Engineer: The target is nickel superoxide dismutase from Streptomyces, and the site is a mostly helical surface with an adjoining loop.

Target sequence: MLSRLFAPKVKVSAHCDLPCGVYDPAQARIEAESVKAIQEKMAGNDDPHFQARATTIKEQRAELAKHHVSVLWSDYFKPPHFEKYPELHQLVNDALKALSAAKGSTDPATGQKALDYIAQIDKIFWETKKA

The starting minibinder, 85 residues long: GKSRGELERDLREAQRELARVERELARARRAYEREIRELDKDPASDDFEEDVARARERFYKEAVKLKDRIFDLEFRIGELQALLA

Folding the sequences together gives this model.
């Protein structure tokens, strides 16, 4: 064990591994893909014990995806981006609502809808990087 | 069935593997972030879009696999904890 590293430094959870100021839709996509994958697993297994446990994990992943979308909206996108892409505020709101719906649903279509909104945000994000 | 001792060993093994996979995901994420920061130094490069797409797909493929393994381990840990309760 590296005692000097553990004693003076607290290791943060996986949710806190990202450096401050790093923004990327890939993080939201990864979590939303996981939500959909869990929904698909739940469709193939009716055991109530499996359903309950998978639901807990699915909800955690949906909240992570919402966090990553929210941080893009609140911190990365600036007034010139909202002027160039007038749909962007509504698109973020739609993505967050779709993720909330997927959080509460076992239907993989809700996960896919969230992914479709995230893909649109992703396209805009990378267009802003080229400017 | 498995004895209590066997279940406790299985739980410790699953927890160690979960920690290992989480570290693997963190390493993959940091490598990806480093690659993107390097590309961002020259976003006007003719290759910028292609290089970003390649880096993103590489990270996405690995991260999705690791998140799926994490789900399986979280589920298994929950099952073992229930059996030991």
């Amino acid at each position: 064990m590296l005692s000097r590293l553990f004693a003076p430094k607290v290791k943060v959870s996986a949710h806190c591994d990202l450096p401050c100021g790093v923004y990327d839709p890939a993080q939201a996509r990864i979590e939303a893909e996981s939500v959909k994958a869990i929904q698909e697993k739940m469709a193939g297994n009716d055991d109530p014990h499996f359903q309950a446990r998978a639901t807990t994990i699915k909800e955690q992943r949906a909240e992570l995806a919402k966090h990553h979308v929210s941080v893009l909206w609140s911190d990365y996108f600036k007034p010139p981006h909202f002027e160039k892409y007038p749909e962007l505020h509504q698109l973020v709101n739609d993505a967050l609502k779709a993720l909330s719906a997927a959080k509460g649903s076992t239907d993989p279509a809700t996960g896919q809808k969230a992914l479709d909104y995230i893909a649109q945000i992703d396209k805009i994000f990378w267009e802003t990087k080229k400017a | 069935g498995k004895s209590r001792g066997e279940l406790e060993r299985d739980l410790r093994e699953a927890q160690r593997e979960l920690a290992r996979v989480e570290r693997e995901l963190a390493r993959a994420r940091r490598a990806y972030e480093r690659e993107i920061r390097e590309l961002d130094k020259d976003p006007a490069s003719d290759d910028f879009e292609e290089d970003v797409a390649r880096a993103r797909e590489r990270f996405y493929k690995e991260a999705v696999k690791l998140k799926d393994r994490i789900f399986d381990l979280e589920f298994r840990i929950g099952e073992l904890q229930a059996l030991l309760a």

Analyst: Every structure and binding outcome here is computed rather than measured. Each candidate is compared with the template, the best design so far.

Engineer: Binder Ala63 and Lys67 both touch target Ile30, and the lysine pairs with target Glu31 beside Arg61. Does the p.Ala63Ile/p.Lys67Phe variant bind less well than the template?

Analyst: Yes, less well in the prediction. Both new residues touch target Ile30, but the lysine's salt bridge goes, and binder Ile36 leaves target Trp126. Added bulk may shift the binder, though neither mutation can be blamed alone.

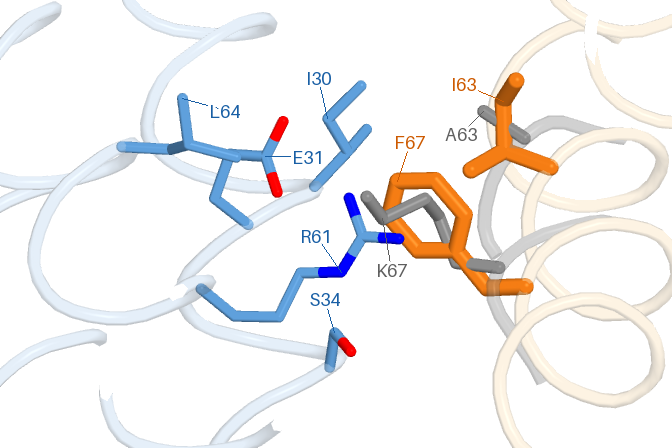
The p.Ala63Ile/p.Lys67Phe pair near target Ile30, Glu31 and Arg61, with old side chains gray, new ones orange and target residues blue. These views use one predicted model apiece and draw its polar contacts as dashes; the description keeps to bonds found in a majority of the models.

Engineer: Characterise the outcome of p.Lys67Arg, which changes only that partner of target Glu31.

Analyst: Predicted binding is about unchanged, so the template stays. Arginine keeps both the salt bridge and the like charge beside target Arg61, probably preserving the balance.

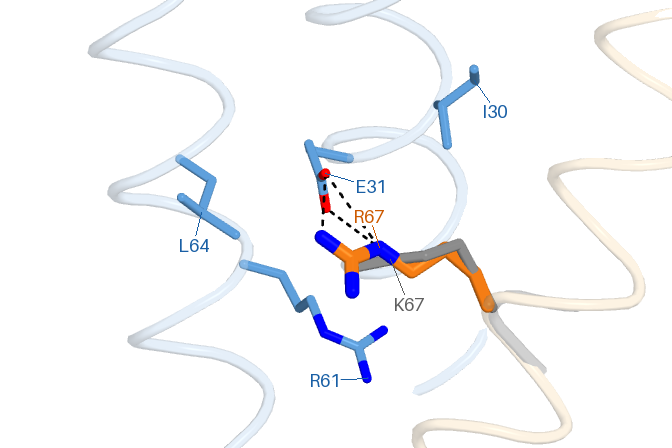
Mutation p.Lys67Arg beside target Glu31 and Arg61.

Engineer: Binder Glu33 touches target Val22, and binder Glu74 forms a salt bridge with target Arg61. Does p.Glu33Gln/p.Glu74Gln strengthen binding?

Analyst: Yes, modelled binding strengthens, and this becomes the template. Gln33 rests on target Leu18, while Gln74 meets target Ile57 and hydrogen-bonds to Arg61. Neutral amides may suit these partly nonpolar surroundings, but their contributions cannot be separated.

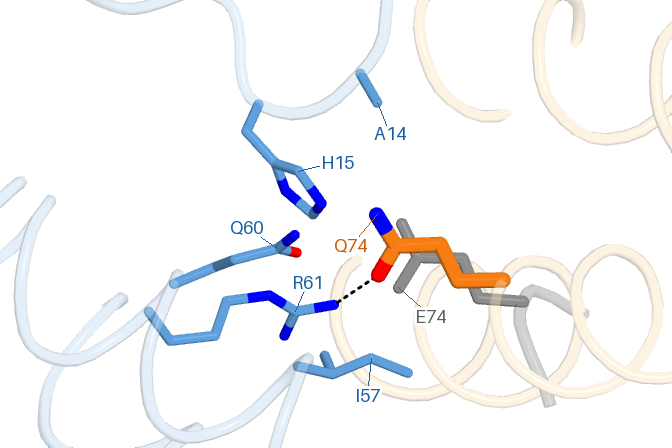
Mutation p.Glu74Gln beside target Ile57 and Arg61.

Engineer: Binder Arg56 pairs with target Asp122 and leans on Trp126, while binder Ala82 grazes target Arg53. Does p.Arg56His/p.Ala82Val compromise recognition?

Analyst: Yes, recognition is predicted to suffer. His56 trades both partners for target Ala26, and Val82 stays peripheral. The lost salt bridge is a plausible cause, though it is not isolated.

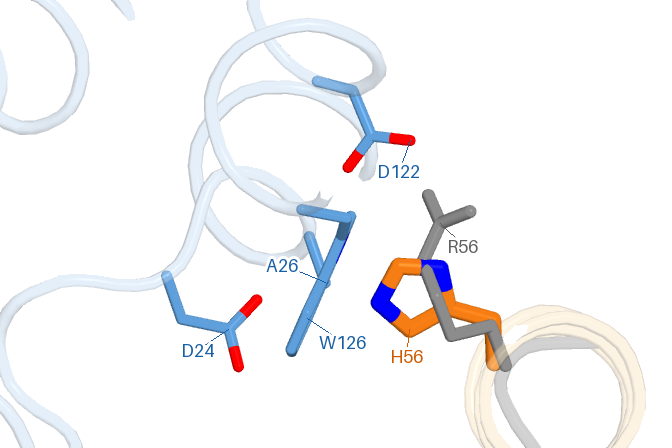
Mutation p.Arg56His with target Ala26, Asp122 and Trp126.

Engineer: Binder Gln74 contacts target Ile57 and Arg61. Would I regret ordering p.Gln74Tyr?

Analyst: Probably, since computed binding gets worse. Tyrosine touches target Val10 and Ile57 but loses the hydrogen bond to Arg61, which the extra packing apparently fails to repay.

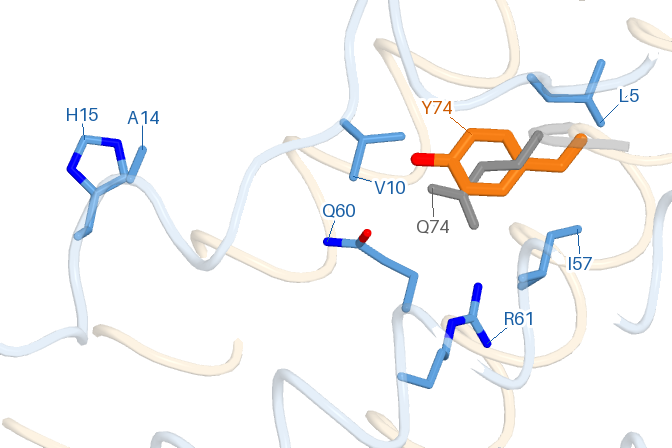
Mutation p.Gln74Tyr among target Val10, Ile57 and Arg61.

Engineer: Binder Phe75 lies against target Phe50 and Arg53. Does p.Phe75Met undermine what the template does well?

Analyst: No, it builds on it in the prediction and is carried forward. Methionine keeps both contacts and adds target Ala54 and Ile57, perhaps because a flexible chain fits this patch better than a ring. Binder Asp72 also pairs with target Lys41, while binder Phe71 leaves target Phe50.

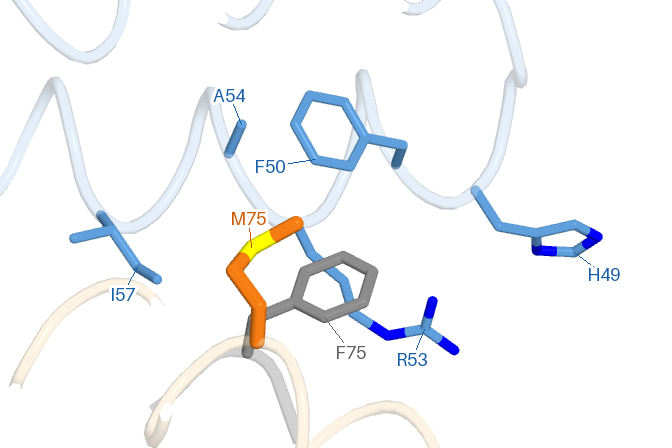
Mutation p.Phe75Met with target Phe50, Arg53, Ala54 and Ile57.

Engineer: Binder Phe59 covers target Ala26 and Ile30. Does the p.Phe59Tyr candidate bind less well?

Analyst: No, it is expected to bind about as well, and the template stands. Tyrosine adds a hydrogen bond to target Gln27, but binder Tyr60 loses one to target Glu33, so the changes may cancel.

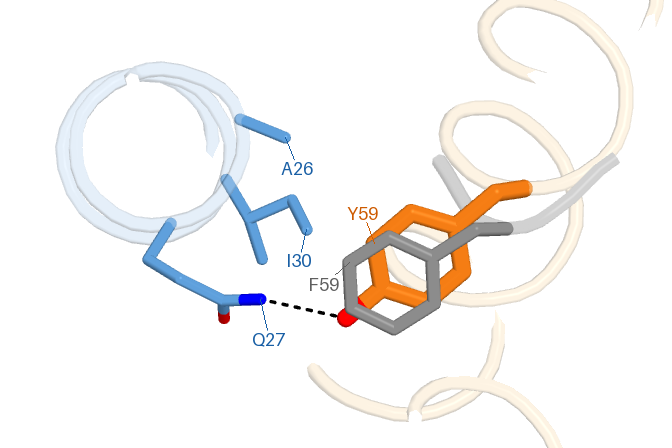
Mutation p.Phe59Tyr near target Ala26, Gln27 and Ile30.

Engineer: Binder Met75 spans the patch around target Ala54, and binder Gly78 just brushes target Arg53. How would you characterise p.Met75Leu/p.Gly78Asp?

Analyst: Impaired binding, as modelled. Leu75 misses target Ala54, and Asp78 meets target Arg53 without a salt bridge. Branched leucine may fit less well, or aspartate may be costly to shield from water.

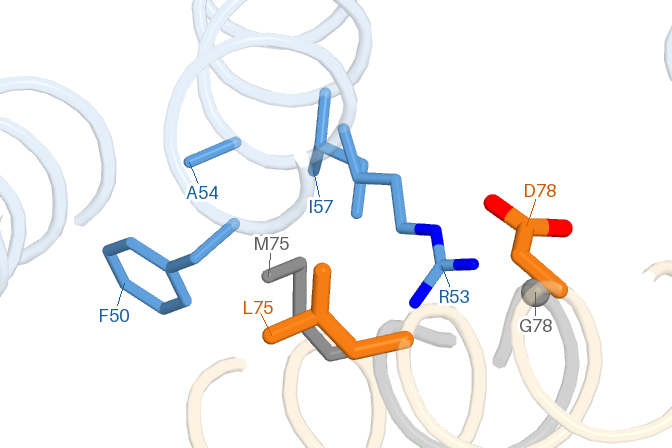
The p.Met75Leu/p.Gly78Asp pair with target Phe50, Arg53, Ala54 and Ile57.

Engineer: Binder Leu11 has no lasting contact with the target. Does p.Leu11Ile strengthen binding?

Analyst: No, predicted binding stays about the same, and leucine remains. Isoleucine makes no stable contact either, which probably explains it.

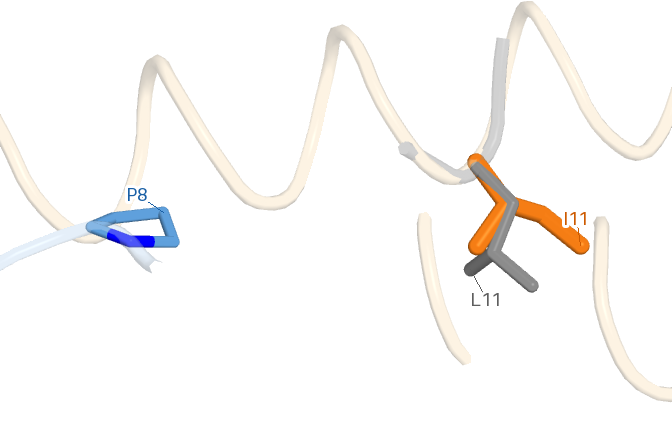
Mutation p.Leu11Ile with target Pro8.

Engineer: Binder Glu22 is off the interface, whereas binder Phe71 sits among target Ile38, Lys41, Ala54 and Ile57. Does p.Glu22Ile/p.Phe71Leu compromise recognition?

Analyst: Yes, computed recognition is compromised. Ile22 stays clear of the target, and Leu71 no longer reaches target Ala54. Leucine may underfill the ring's space, though an effect of Ile22 cannot be excluded.

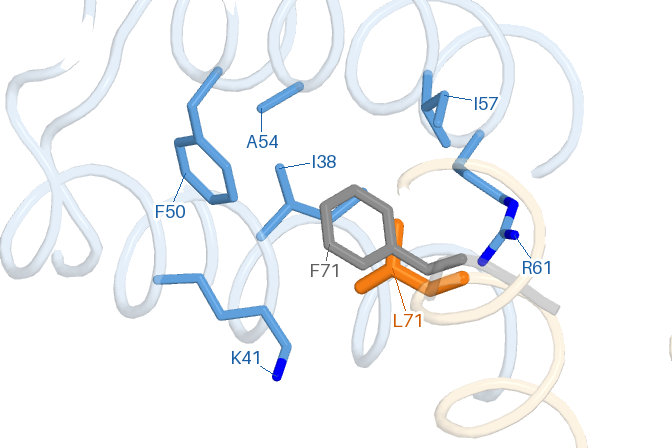
Mutation p.Phe71Leu among target Ile38, Lys41, Ala54 and Ile57.

Engineer: Binder Arg12 has no regular target partner. Binder Arg29 hydrogen-bonds to the backbone of target Asp17 and touches Pro19 and Gln27. Is p.Arg12Ala/p.Arg29Lys an order I'd regret?

Analyst: Not really, as predicted binding is similar, though the template stays. Ala12 remains uninvolved. Lys29 forms a salt bridge with target Asp17, possibly offsetting the lost backbone bond and Pro19 contact.

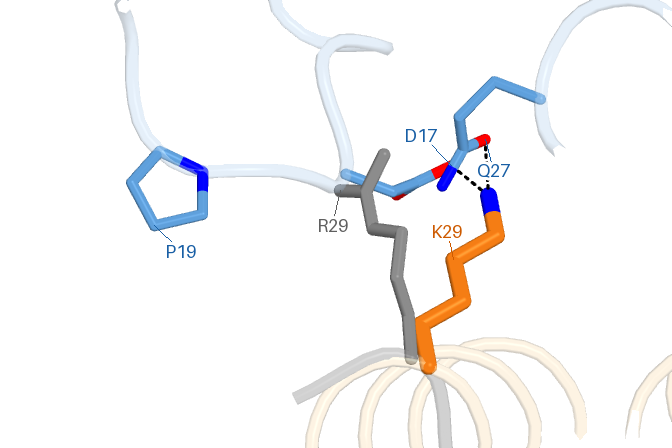
Mutation p.Arg29Lys near target Asp17, Pro19 and Gln27.

Engineer: Binder Tyr60 rests on target Arg29 and hydrogen-bonds to target Glu33. Does p.Tyr60Glu undermine the template?

Analyst: No, it keeps pace in the prediction without replacing it. Glutamate pairs with target Arg29 and touches Ala26 and Ile30, while binder Val64 now meets target Glu33. That looks like an even exchange.

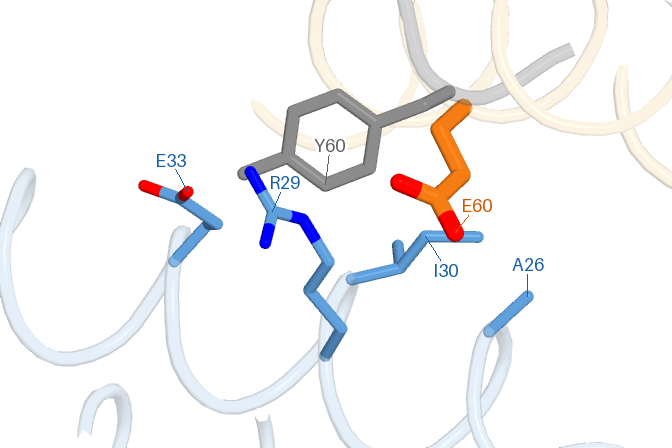
Mutation p.Tyr60Glu with target Ala26, Arg29, Ile30 and Glu33.

Engineer: Does p.Tyr60Val, replacing that same tyrosine against target Arg29 and Glu33, bind less well?

Analyst: No, it is predicted to bind better and becomes the template. Valine nestles against target Arg29 and Ile30, and binder Val64 again reaches target Glu33. Glutamate makes similar contacts, so the advantage may come from valine's compact, nonpolar shape.

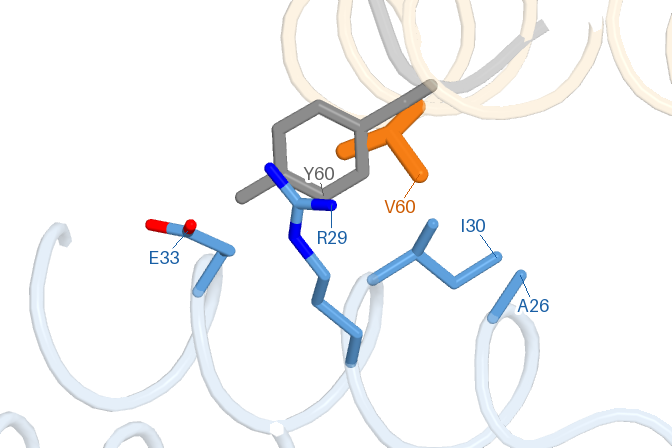
Mutation p.Tyr60Val beside target Arg29, Ile30 and Glu33.

Engineer: Binder Lys67 pairs with target Glu31 and has a backbone hydrogen bond with Arg61, while binder Glu79 skims target Arg53. Characterise p.Lys67Phe/p.Glu79Val.

Analyst: Modelled binding is essentially unchanged, so neither is kept. Val79 stays marginal, and Phe67 lies across target Ile30, Glu31, Ser34 and Arg61. That packing may offset the lost polar bonds, including binder Gln74's to target Arg61. This casts suspicion on binder Ile63 in the earlier pair, though the templates differ.

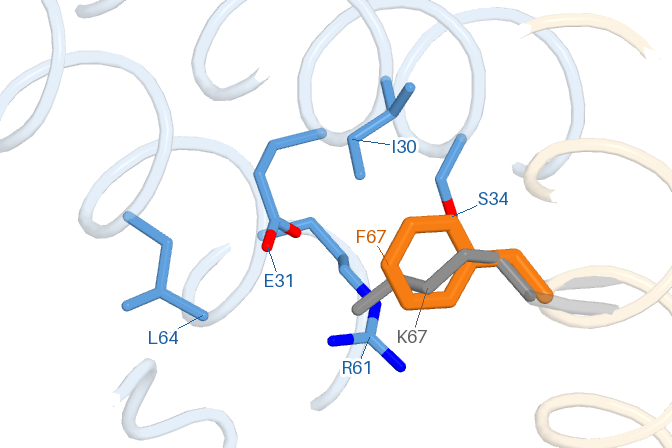
Mutation p.Lys67Phe among target Ile30, Glu31, Ser34 and Arg61.

Engineer: Does p.Lys67His, at the same spot between target Glu31 and Arg61, strengthen binding?

Analyst: No, computed binding holds roughly level, and lysine stays. Histidine packs much as phenylalanine does and hydrogen-bonds to the backbone of target Ile30, plausibly making up for the salt bridge.

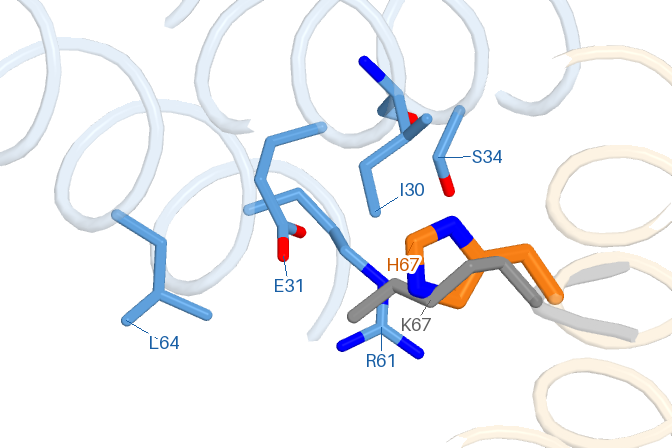
Mutation p.Lys67His near target Ile30, Glu31, Ser34 and Arg61.

Engineer: Binder Ala63 still touches target Ile30, and binder Lys67 still pairs with target Glu31. Does p.Ala63Gly/p.Lys67Arg compromise recognition?

Analyst: No, predicted recognition is about the same, and the template holds. Glycine nearly loses target Ile30, while arginine preserves the lysine's contacts. The alanine methyl may therefore contribute little.

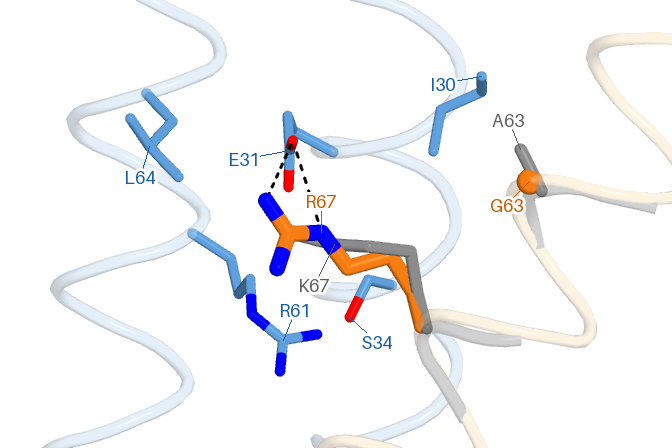
The p.Ala63Gly/p.Lys67Arg pair with target Ile30, Glu31 and Arg61.

Engineer: Which candidate is best overall?

Analyst: The one carrying p.Glu33Gln/p.Tyr60Val/p.Glu74Gln/p.Phe75Met. It is predicted to bind far better than the start, with a confidently modelled interface.

Its sequence: GKSRGELERDLREAQRELARVERELARARRAYQREIRELDKDPASDDFEEDVARARERFVKEAVKLKDRIFDLQMRIGELQALLA

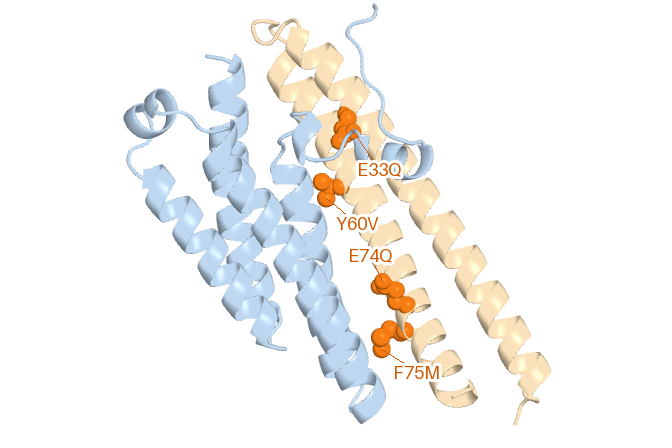
The whole final complex, with the target pale blue, the binder pale orange and side chains that differ from the start as orange spheres.

Engineer: What does this target want from a binder?

Analyst: The predictions favor well-fitted nonpolar side chains along the binder's second helix. An aromatic ring at 59 and compact Val60 cover target Ile30, while bulky Phe71 and flexible Met75 cover target Ala54 and Ile57. Glutamines at binder 33 and 74 are favored as a pair.

Around these, binder Ile36, Phe48 and Val52 meet target Trp126. Salt bridges join binder Arg56 to target Asp122, and binder acidic residues to target Arg29, Lys41, Lys129 and Lys130, though most of those positions go unvaried. Binder position 67 tolerates either a positive charge or a ring.

The predictions disfavor tyrosine at binder 74, and prefer the smaller valine and methionine to the original rings at 60 and 75. Less certainly, because these mutations come in pairs, they advise against isoleucine at 63, histidine at 56, leucine at 71 or 75, and aspartate at 78.